Engineer: A methionine at the very tip of the target chain marks this site on FecR, a Pseudomonas protein, and a 63-residue minibinder is modelled against it.

The target sequence: MQLNTDSAVNVDMGARAITLVRGEIALKVPGSVPLTINGPYGRIVVGRSEVCVRLNNSDCRVSVVSGTVQLYPLHGPVLALNAQQQVTLKQSGIGAVSVFDALLPGWRDDVLSAQNQPLGDFLRELGRYRPGLLRWEPALENLRVTGSFRLDNTDRVLSLLAASLPVEVQMRTRYWVTLAPRKNISTKNSA

The starting binder: SDYDEDDYFELLIRPSRTKNGKRKTLREKISDDVKLTIYRNKDGKWVVTTIRNGKVTKKIYDD

The two are predicted to dock like this:
């Protein structure tokens, strides 16, 4: 099992259960005896399979890397979710199944990937890998980010954003970073 | 063999990265008799509590 940053779990191997309290995990169960992932939006039964599970404030995303997992939502029927599929569990039940490309680099590869992602969403995610505060002006929320960014140097990620988007990075302290719209070319003195 | 895979898995914990730091991993062997609590607190410390045969072990890791 792998845990991403900002994650919390309780593991009870006698019950063969993992409770996902916060954040994101990857679990591989190679044998036929299953493990159960419990969360506030349902249960995920994992056997002879590999799965990634991300718990958010209002939902839980389940993405299958290999094999098949069984999903027991709060409402509606049990769903078998197959390799290269993902779905969201909500209070209301299971959302639509979509494609999950397990070959794309992700947090398990020390990478944060974005495909036409709103900058606000990207920065919220990037902040999980940083100490202190990361803040930005609301005008920046809907700028778009595309790329693959290594997480071993998140200051470099901010520098790359400033080079490719109309944003300025302000290092107020070591633990307080803000992003603002980039100003036009500097004013010149009249000599 | 496959029996080792069924009775054994490794727990890999990924700490937050610092500006020039490398990722740290925590490897804990988990068996059927183990209860484990893992979380990262807001001070950036990893707290790992293991209960094995009624004994509680607590480990704390800084980034």
């Amino acid at each position: 099992m792998q845990l991403n940053t900002d994650s919390a779990v309780n593991v009870d191997m006698g019950a063969r259960a993992i409770t996902l309290v916060r954040g994101e995990i990857a679990l591989k169960v190679p044998g036929s005896v299953p493990l159960t992932i419990n969360g506030p939006y349902g249960r995920i039964v994992v056997g002879r399979s590999e799965v990634c599970v991300r718990l958010n404030n209002s939902d839980c995303r389940v993405s299958v890397v290999s094999g098949t997992v069984q999903l027991y939502p709060l409402h509606g029927p049990v769903l078998a979710l197959n390799a290269q599929q993902q779905v969201t569990l909500k209070q209301s039940g299971i959302g639509a199944v979509s494609v999950f490309d397990a070959l794309l680099p992700g947090w398990r590869d020390d990478v944060l990937s974005a495909q036409n992602q709103p900058l606000g969403d990207f920065l919220r995610e990037l902040g999980r890998y940083r100490p202190g505060l990361l803040r930005w002006e609301p005008a920046l929320e809907n700028l778009r980010v595309t790329g693959s960014f290594r997480l071993d140097n998140t200051d470099r990620v901010l520098s790359l954003l400033a080079a490719s988007l109309p944003v300025e990075v302000q290092m107020r302290t070591r633990y307080w970073v803000t992003l603002a719209p980039r100003k036009n070319i500097s004013t010149k003195n009249s000599a | 063999s496959d029996y080792d895979e069924d009775d054994y898995f490794e727990l890999l914990i990924r700490p937050s990265r610092t500006k020039n730091g490398k990722r740290k991993t925590l490897r804990e062997k988990i068996s059927d008799d183990v209860k484990l609590t893992i979380y990262r607190n807001k001070d950036g410390k990893w707290v790992v509590t293991t209960i094995r045969n009624g004994k509680v072990t607590k480990k704390i890791y800084d980034d």

How do they meet?

Analyst: Every structure and outcome here comes from computation, not measurement. The chains pair through backbone hydrogen bonds: binder strand 1 runs along target Met1 to Leu3, and binder strand 3 along target Ser7 to Met13. This design is our initial baseline, the best so far, on which each mutant is built and against which it is judged.

Engineer: What does Arg14→Trp + Asp32→Leu do to the binder?

Analyst: Predicted affinity decreases. Binder Arg14, on strand 1, forms a salt bridge with target Asp110 and lies against target Trp107 and Arg108, while binder Asp32, in a loop, shares a backbone hydrogen bond with target Gly14. The mutant cannot be placed reliably. Losing the charge pair may matter, but neither substitution is isolated.

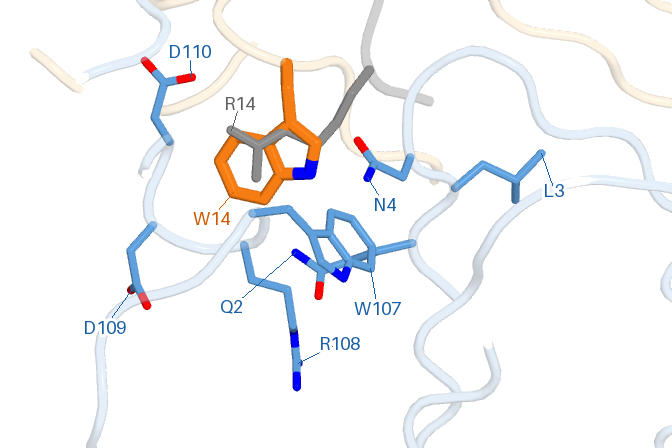
Arg14→Trp, with the old side chain gray, the new one orange, and target residues including Trp107, Arg108 and Asp110 blue. Only one of the repeated predictions is pictured each time, with dashes for its possible hydrogen bonds; some don't hold up in repeat predictions, and the text doesn't count them.

Engineer: And Lys35→Phe + Tyr39→Met, both on strand 3?

Analyst: That pair is expected to reduce affinity sharply. In the baseline, binder Lys35 rests against target Asp12, and binder Tyr39 against target Ala8. The new contacts are uncertain, though a phenyl ring seems a poorer neighbor for aspartate than a positive lysine.

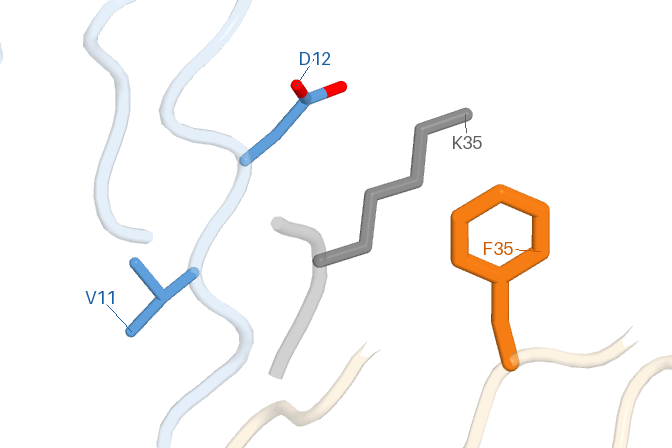
Lys35→Phe laid onto the baseline pose, beside target Val11 and Asp12.

Engineer: How does Phe9→Tyr + Gly21→Ser fare?

Analyst: Its computed affinity decreases. Binder Phe9, on strand 1, touches target Met1 and Met13, whereas the binder's loop residue Gly21 has no lasting contact. No dependable arrangement emerges for the mutant. A hydroxyl may sit poorly among methionines, or the loop may need glycine's flexibility.

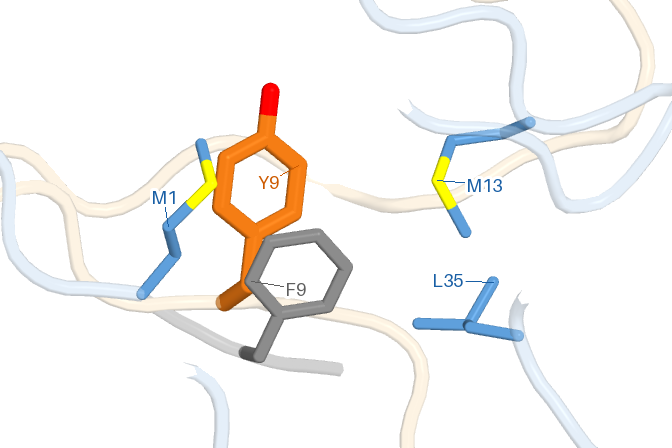
Phe9→Tyr with target Met1, Met13 and Leu35.

Engineer: What about Leu11→Phe + Val56→Thr?

Analyst: Predicted affinity increases, and this becomes the baseline. On binder strand 1, leucine touches target Met1, while phenylalanine also reaches target Leu3. Binder position 56, on strand 5, has no steady contact either way. Elsewhere, binder Arg14 settles against target Asp110 and binder Glu5 leaves target Pro30. The credit cannot be assigned to either substitution.

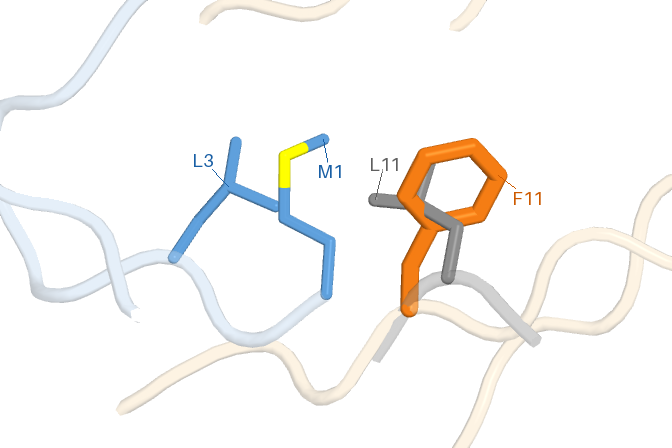
Leu11→Phe beside target Met1 and Leu3.

Engineer: What follows from Phe11→Ile alone?

Analyst: Predicted affinity is essentially unchanged, and the baseline keeps phenylalanine. Isoleucine holds target Met1 but loses target Leu3, while binder Val34 gains contact with target Met13. This suggests that the ring's extra reach is dispensable.

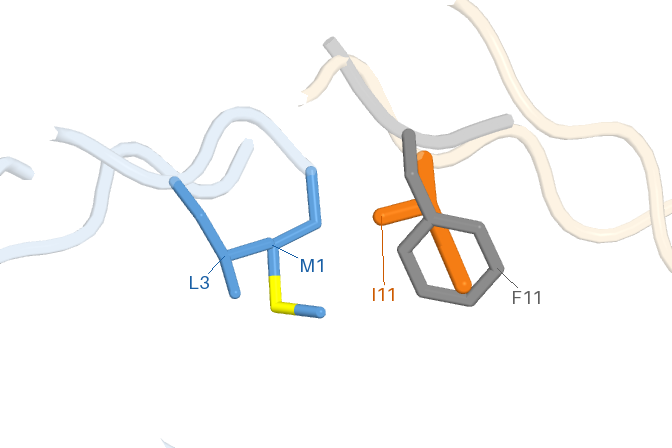
Phe11→Ile beside target Met1 and Leu3.

Engineer: And Phe9→Ser + Leu36→Ile?

Analyst: These are expected to reduce affinity. Binder Phe9 lies against target Met1 and Leu27 in this baseline, and serine holds neither. At binder position 36, on strand 3, isoleucine keeps the backbone bond to target Val11 but loses leucine's packing against it. Either loss of nonpolar contact could be responsible.

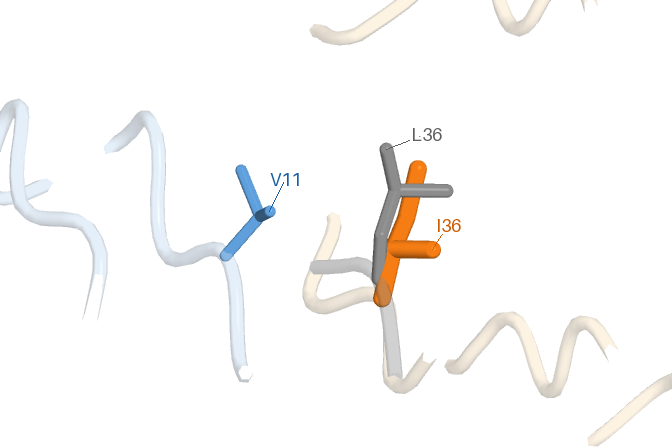
Leu36→Ile with target Val11.

Engineer: What does Tyr39→Arg do?

Analyst: It is expected to enhance affinity, and it joins the baseline. Arginine lies against target Ala8 as tyrosine does, but the binder shifts. Its Val34 and Leu36 now meet target Met13, and its Arg40 hydrogen-bonds to the backbone of target Leu3. Binder Arg23, Asp32 and Trp46 lose contacts with target Arg108, Gly14 and Ser7, respectively. The benefit may come from this repositioning.

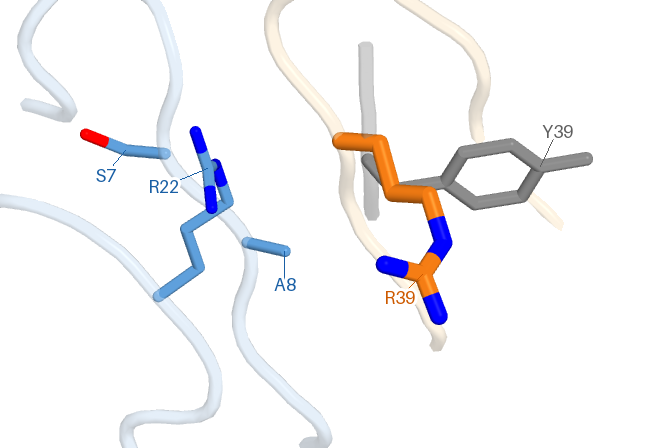
Tyr39→Arg with target Ser7, Ala8 and Arg22.

Engineer: How about Thr37→Tyr, on the same strand?

Analyst: Modelled affinity decreases. Threonine's hydrogen bond to target Asn10 gives way to a ring resting against that residue, and the binder moves. Its strand 1 regains contact with target Leu3, but its Leu36 leaves target Met13 and its Arg40 loses contacts with target Leu3 and Asn4. A small polar side chain apparently suits this spot better.

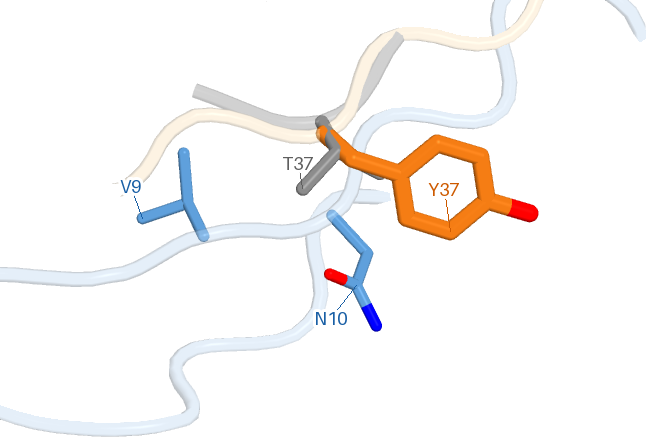
Thr37→Tyr beside target Val9 and Asn10.

Engineer: What happens with Leu12→Lys + Ile38→Val?

Analyst: There is a large decrease in predicted affinity. Binder Leu12 pairs with the backbone of target Met1 and leans on target Gln2. Binder Ile38, on strand 3, pairs with target Val9 and nestles against it and target Leu3. The mutant's placement is unresolved. Valine may underfill that nonpolar patch, though the new charge could also contribute.

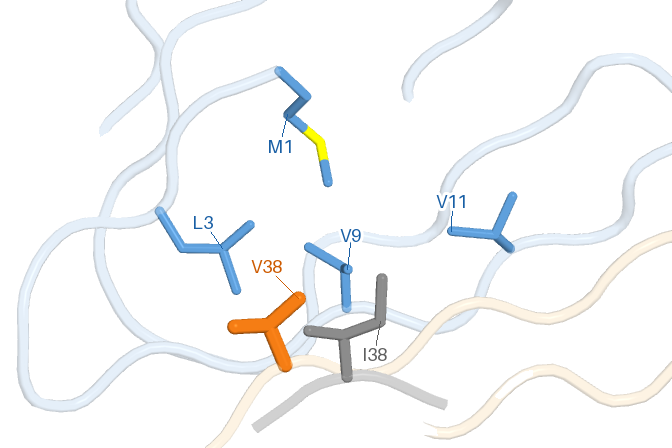
Ile38→Val laid onto the baseline pose, among target Met1, Leu3, Val9 and Val11.

Engineer: And Glu28→Asp + Leu36→Ile?

Analyst: Predicted affinity decreases steeply. Binder Glu28, on strand 2, touches target Met13, and binder Leu36 touches target Val11 and Met13. The mutant has no trustworthy bound structure. Since both substitutions preserve chemical character, reach and branching may be what matter.

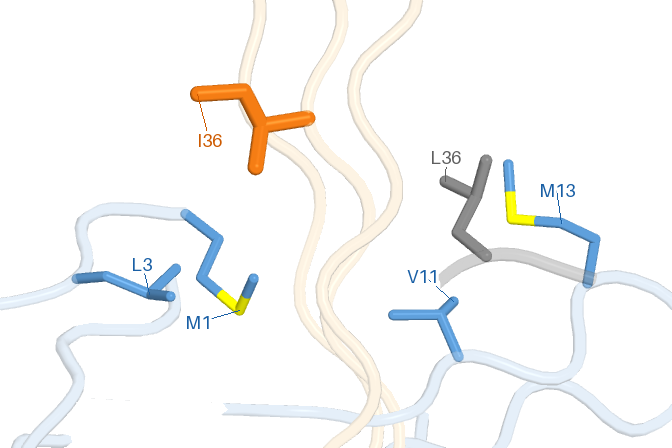
Leu36→Ile laid onto the baseline pose, with target Met1, Leu3, Val11 and Met13.

Engineer: Where does Ser31→Tyr + Arg39→Pro land?

Analyst: It is expected to reduce affinity greatly. The binder's loop residue Ser31 shares a backbone bond with target Gly14, and its Arg39 covers target Ala8. What replaces these contacts is unclear. Proline lacks an amide hydrogen and constrains the backbone, so it may distort strand 3, but the tyrosine cannot be ruled out.

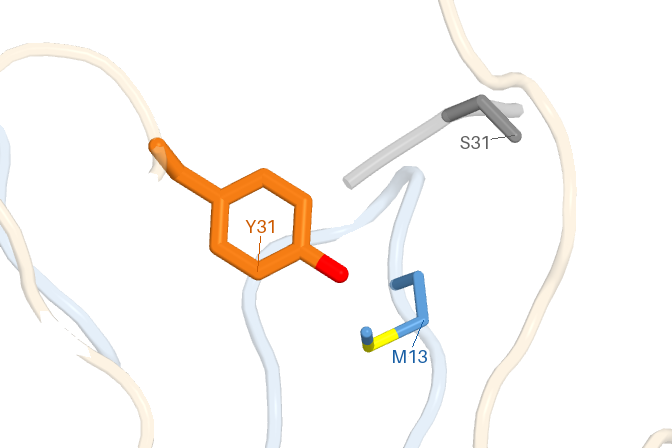
Ser31→Tyr laid onto the baseline pose, near target Met13.

Engineer: What of Leu12→Ala + Glu28→Phe?

Analyst: Computed affinity decreases markedly, and the binder finds no convincing position. Alanine removes most of the side chain that meets target Gln2, while phenylalanine puts a rigid ring where glutamate meets target Met13. Lost packing, crowding or both are plausible causes.

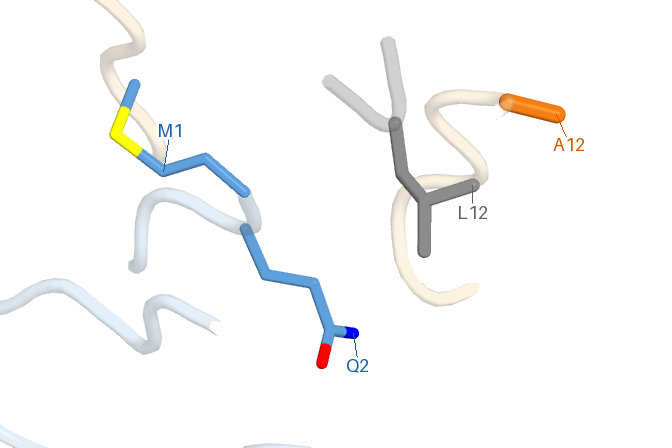
Leu12→Ala laid onto the baseline pose, beside target Met1 and Gln2.

Engineer: How does Lys29→Gly + Ile38→Arg compare?

Analyst: A large reduction in affinity is expected. Binder Lys29 only grazes target Met13, whereas binder Ile38 sits against target Leu3 and Val9. With no reliable structure for the mutant, I can only infer that a charge suits that greasy patch poorly, or that glycine loosens binder strand 2.

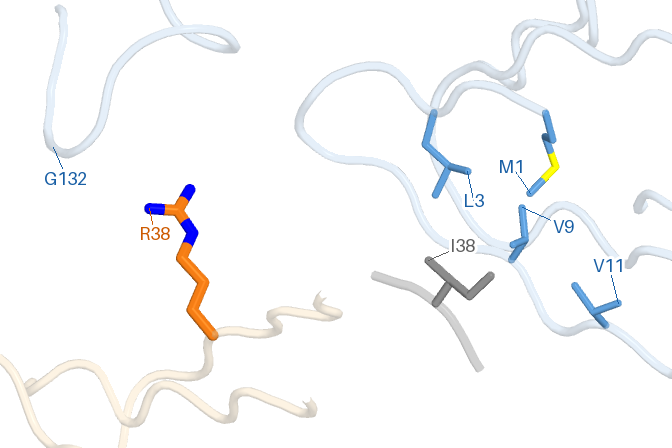
Ile38→Arg laid onto the baseline pose, with target residues including Leu3, Val9 and Val11.

Engineer: And Ser16→Asn, in a binder loop?

Analyst: Predicted affinity stays about level, so the baseline keeps serine. Neither side chain holds a lasting contact with the target, which fits a neutral exchange between small polar residues.

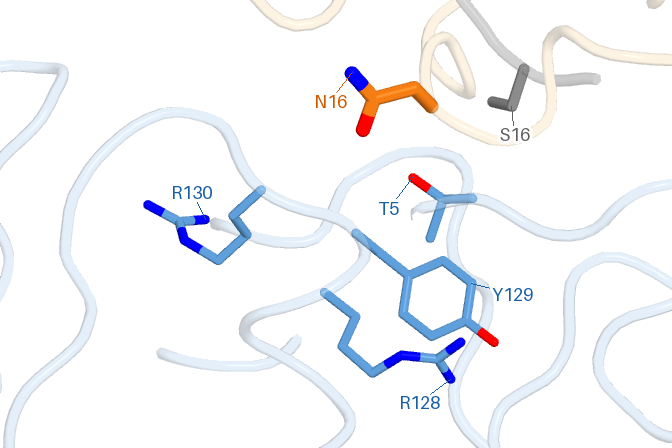
Ser16→Asn, with the old binder laid onto the new pose, near target Thr5, Arg128, Tyr129 and Arg130.

Engineer: What does Phe11→Leu + Asn41→Leu give?

Analyst: An increase in predicted affinity, and both enter the baseline. Binder position 11 returns to leucine and still touches target Met1. Binder position 41, on strand 3, just brushes target Thr5 and Asp6 before and after, so these local contacts do not explain the gain. Elsewhere, binder Phe9 leaves target Ile18, and binder Arg39 adds hydrogen bonds to target Asn10 and the backbone of target Val9, which may help.

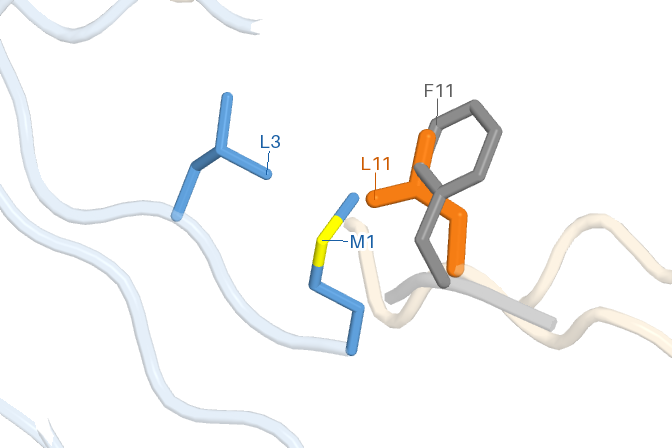
Phe11→Leu beside target Met1 and Leu3.

Engineer: How about Glu28→Val + Leu36→Tyr?

Analyst: That mutant is expected to reduce affinity. Tyrosine keeps the backbone bond and packing with target Val11, but neither new side chain maintains contact with target Met13. Binder Val34 also loses its backbone bond and packing there. Releasing that methionine is a likely cost.

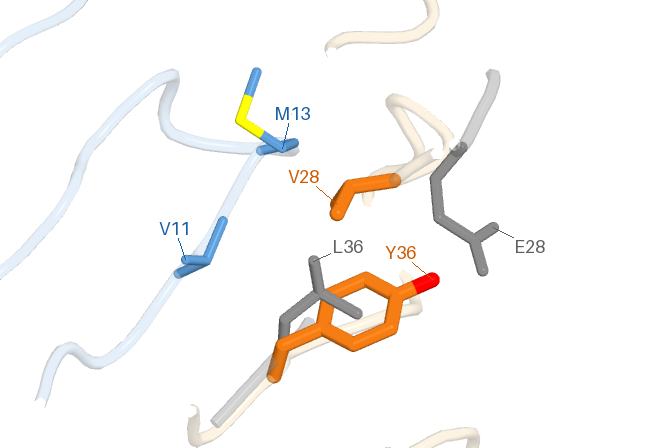
Leu36→Tyr + Glu28→Val with target Val11 and Met13.

Engineer: And Ile38→Phe + Arg39→Leu?

Analyst: Modelled affinity decreases. Phenylalanine stays paired with target Val9 but trades target Leu3 for target Met1 and Val11. Leucine still covers target Ala8, yet cannot make arginine's hydrogen bonds to target Val9 and Asn10. Binder Thr37 picks up a bond to target Asn10, apparently without making up the difference.

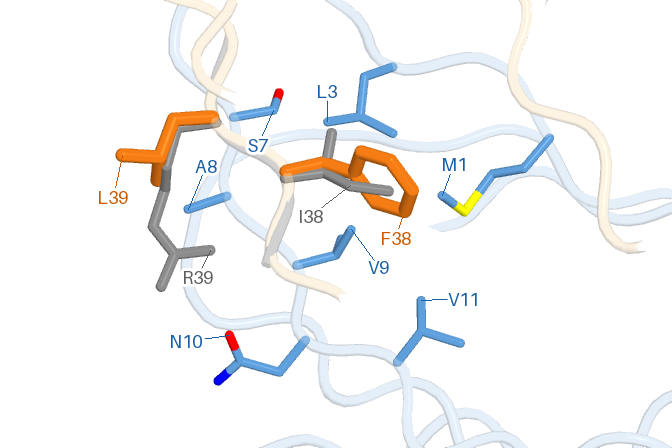
Ile38→Phe + Arg39→Leu with target Met1, Leu3 and Ser7 through Val11.

Engineer: What happens with Leu11→Gly + Leu12→Arg?

Analyst: Predicted affinity decreases sharply. The leucines' contacts with target Met1 and Gln2 vanish, and neither replacement engages the target steadily. The binder shifts, its Phe9 leaving target Val11 and its Val34 leaving target Met13. This stretch of strand 1 may therefore help seat the wider interface.

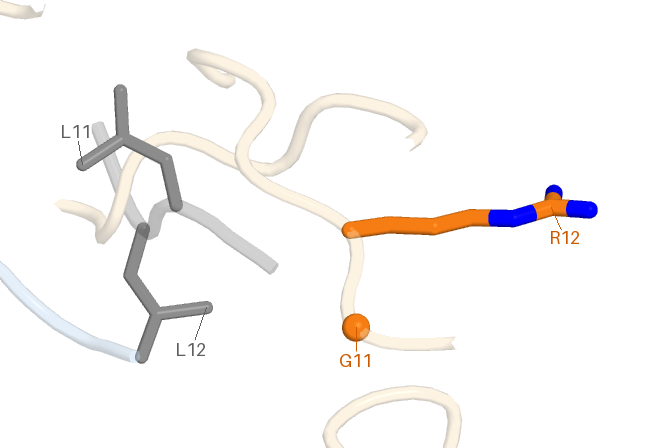
Leu12→Arg + Leu11→Gly, with the old binder laid onto the new pose and no target residue close enough to draw.

Engineer: Which design comes out best overall?

Analyst: The one carrying Tyr39→Arg + Asn41→Leu + Val56→Thr, with binder position 11 back at its original leucine. Its predicted affinity is far higher than the starting design's, and its interface is modelled with confidence.

Its sequence: SDYDEDDYFELLIRPSRTKNGKRKTLREKISDDVKLTIRRLKDGKWVVTTIRNGKTTKKIYDD

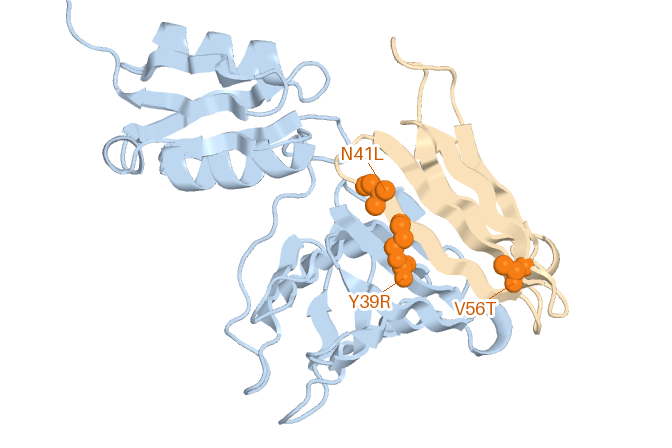
The whole final complex, with the target pale blue, the binder pale orange and side chains that differ from the start as orange spheres.

Engineer: So what does this target want from a binder?

Analyst: The predictions favor backbone pairing along two stretches: binder Glu10 and Leu12 with target Met1, and binder Val34, Leu36, Ile38 and Arg40 along target Met13 back to Asp6. They also favor well-fitted nonpolar side chains over that pairing. Binder Phe9 and Leu11 cover target Met1, with phenylalanine or isoleucine also tolerated at position 11. Binder Leu36 covers target Val11 and Met13, binder Ile38 covers target Leu3 and Val9, and binder Glu28, Ile30 and Val34 gather around target Met13.

On the other face of strand 3, they favor polar residues: binder Lys35 for a salt bridge with target Asp12, threonine over tyrosine at binder position 37, and binder Arg39 reaching target Asn10. That arginine is the only substitution predicted to enhance affinity in isolation.

The warnings are less certain, because most come from paired substitutions. The predictions disfavor proline or glycine in the binder's strands, hydroxyl-bearing residues at its position 9, shrinking or charging its Leu12 or Ile38, an aromatic ring at its position 35 or 38, and reshaping its Glu28 and Leu36 around target Met13.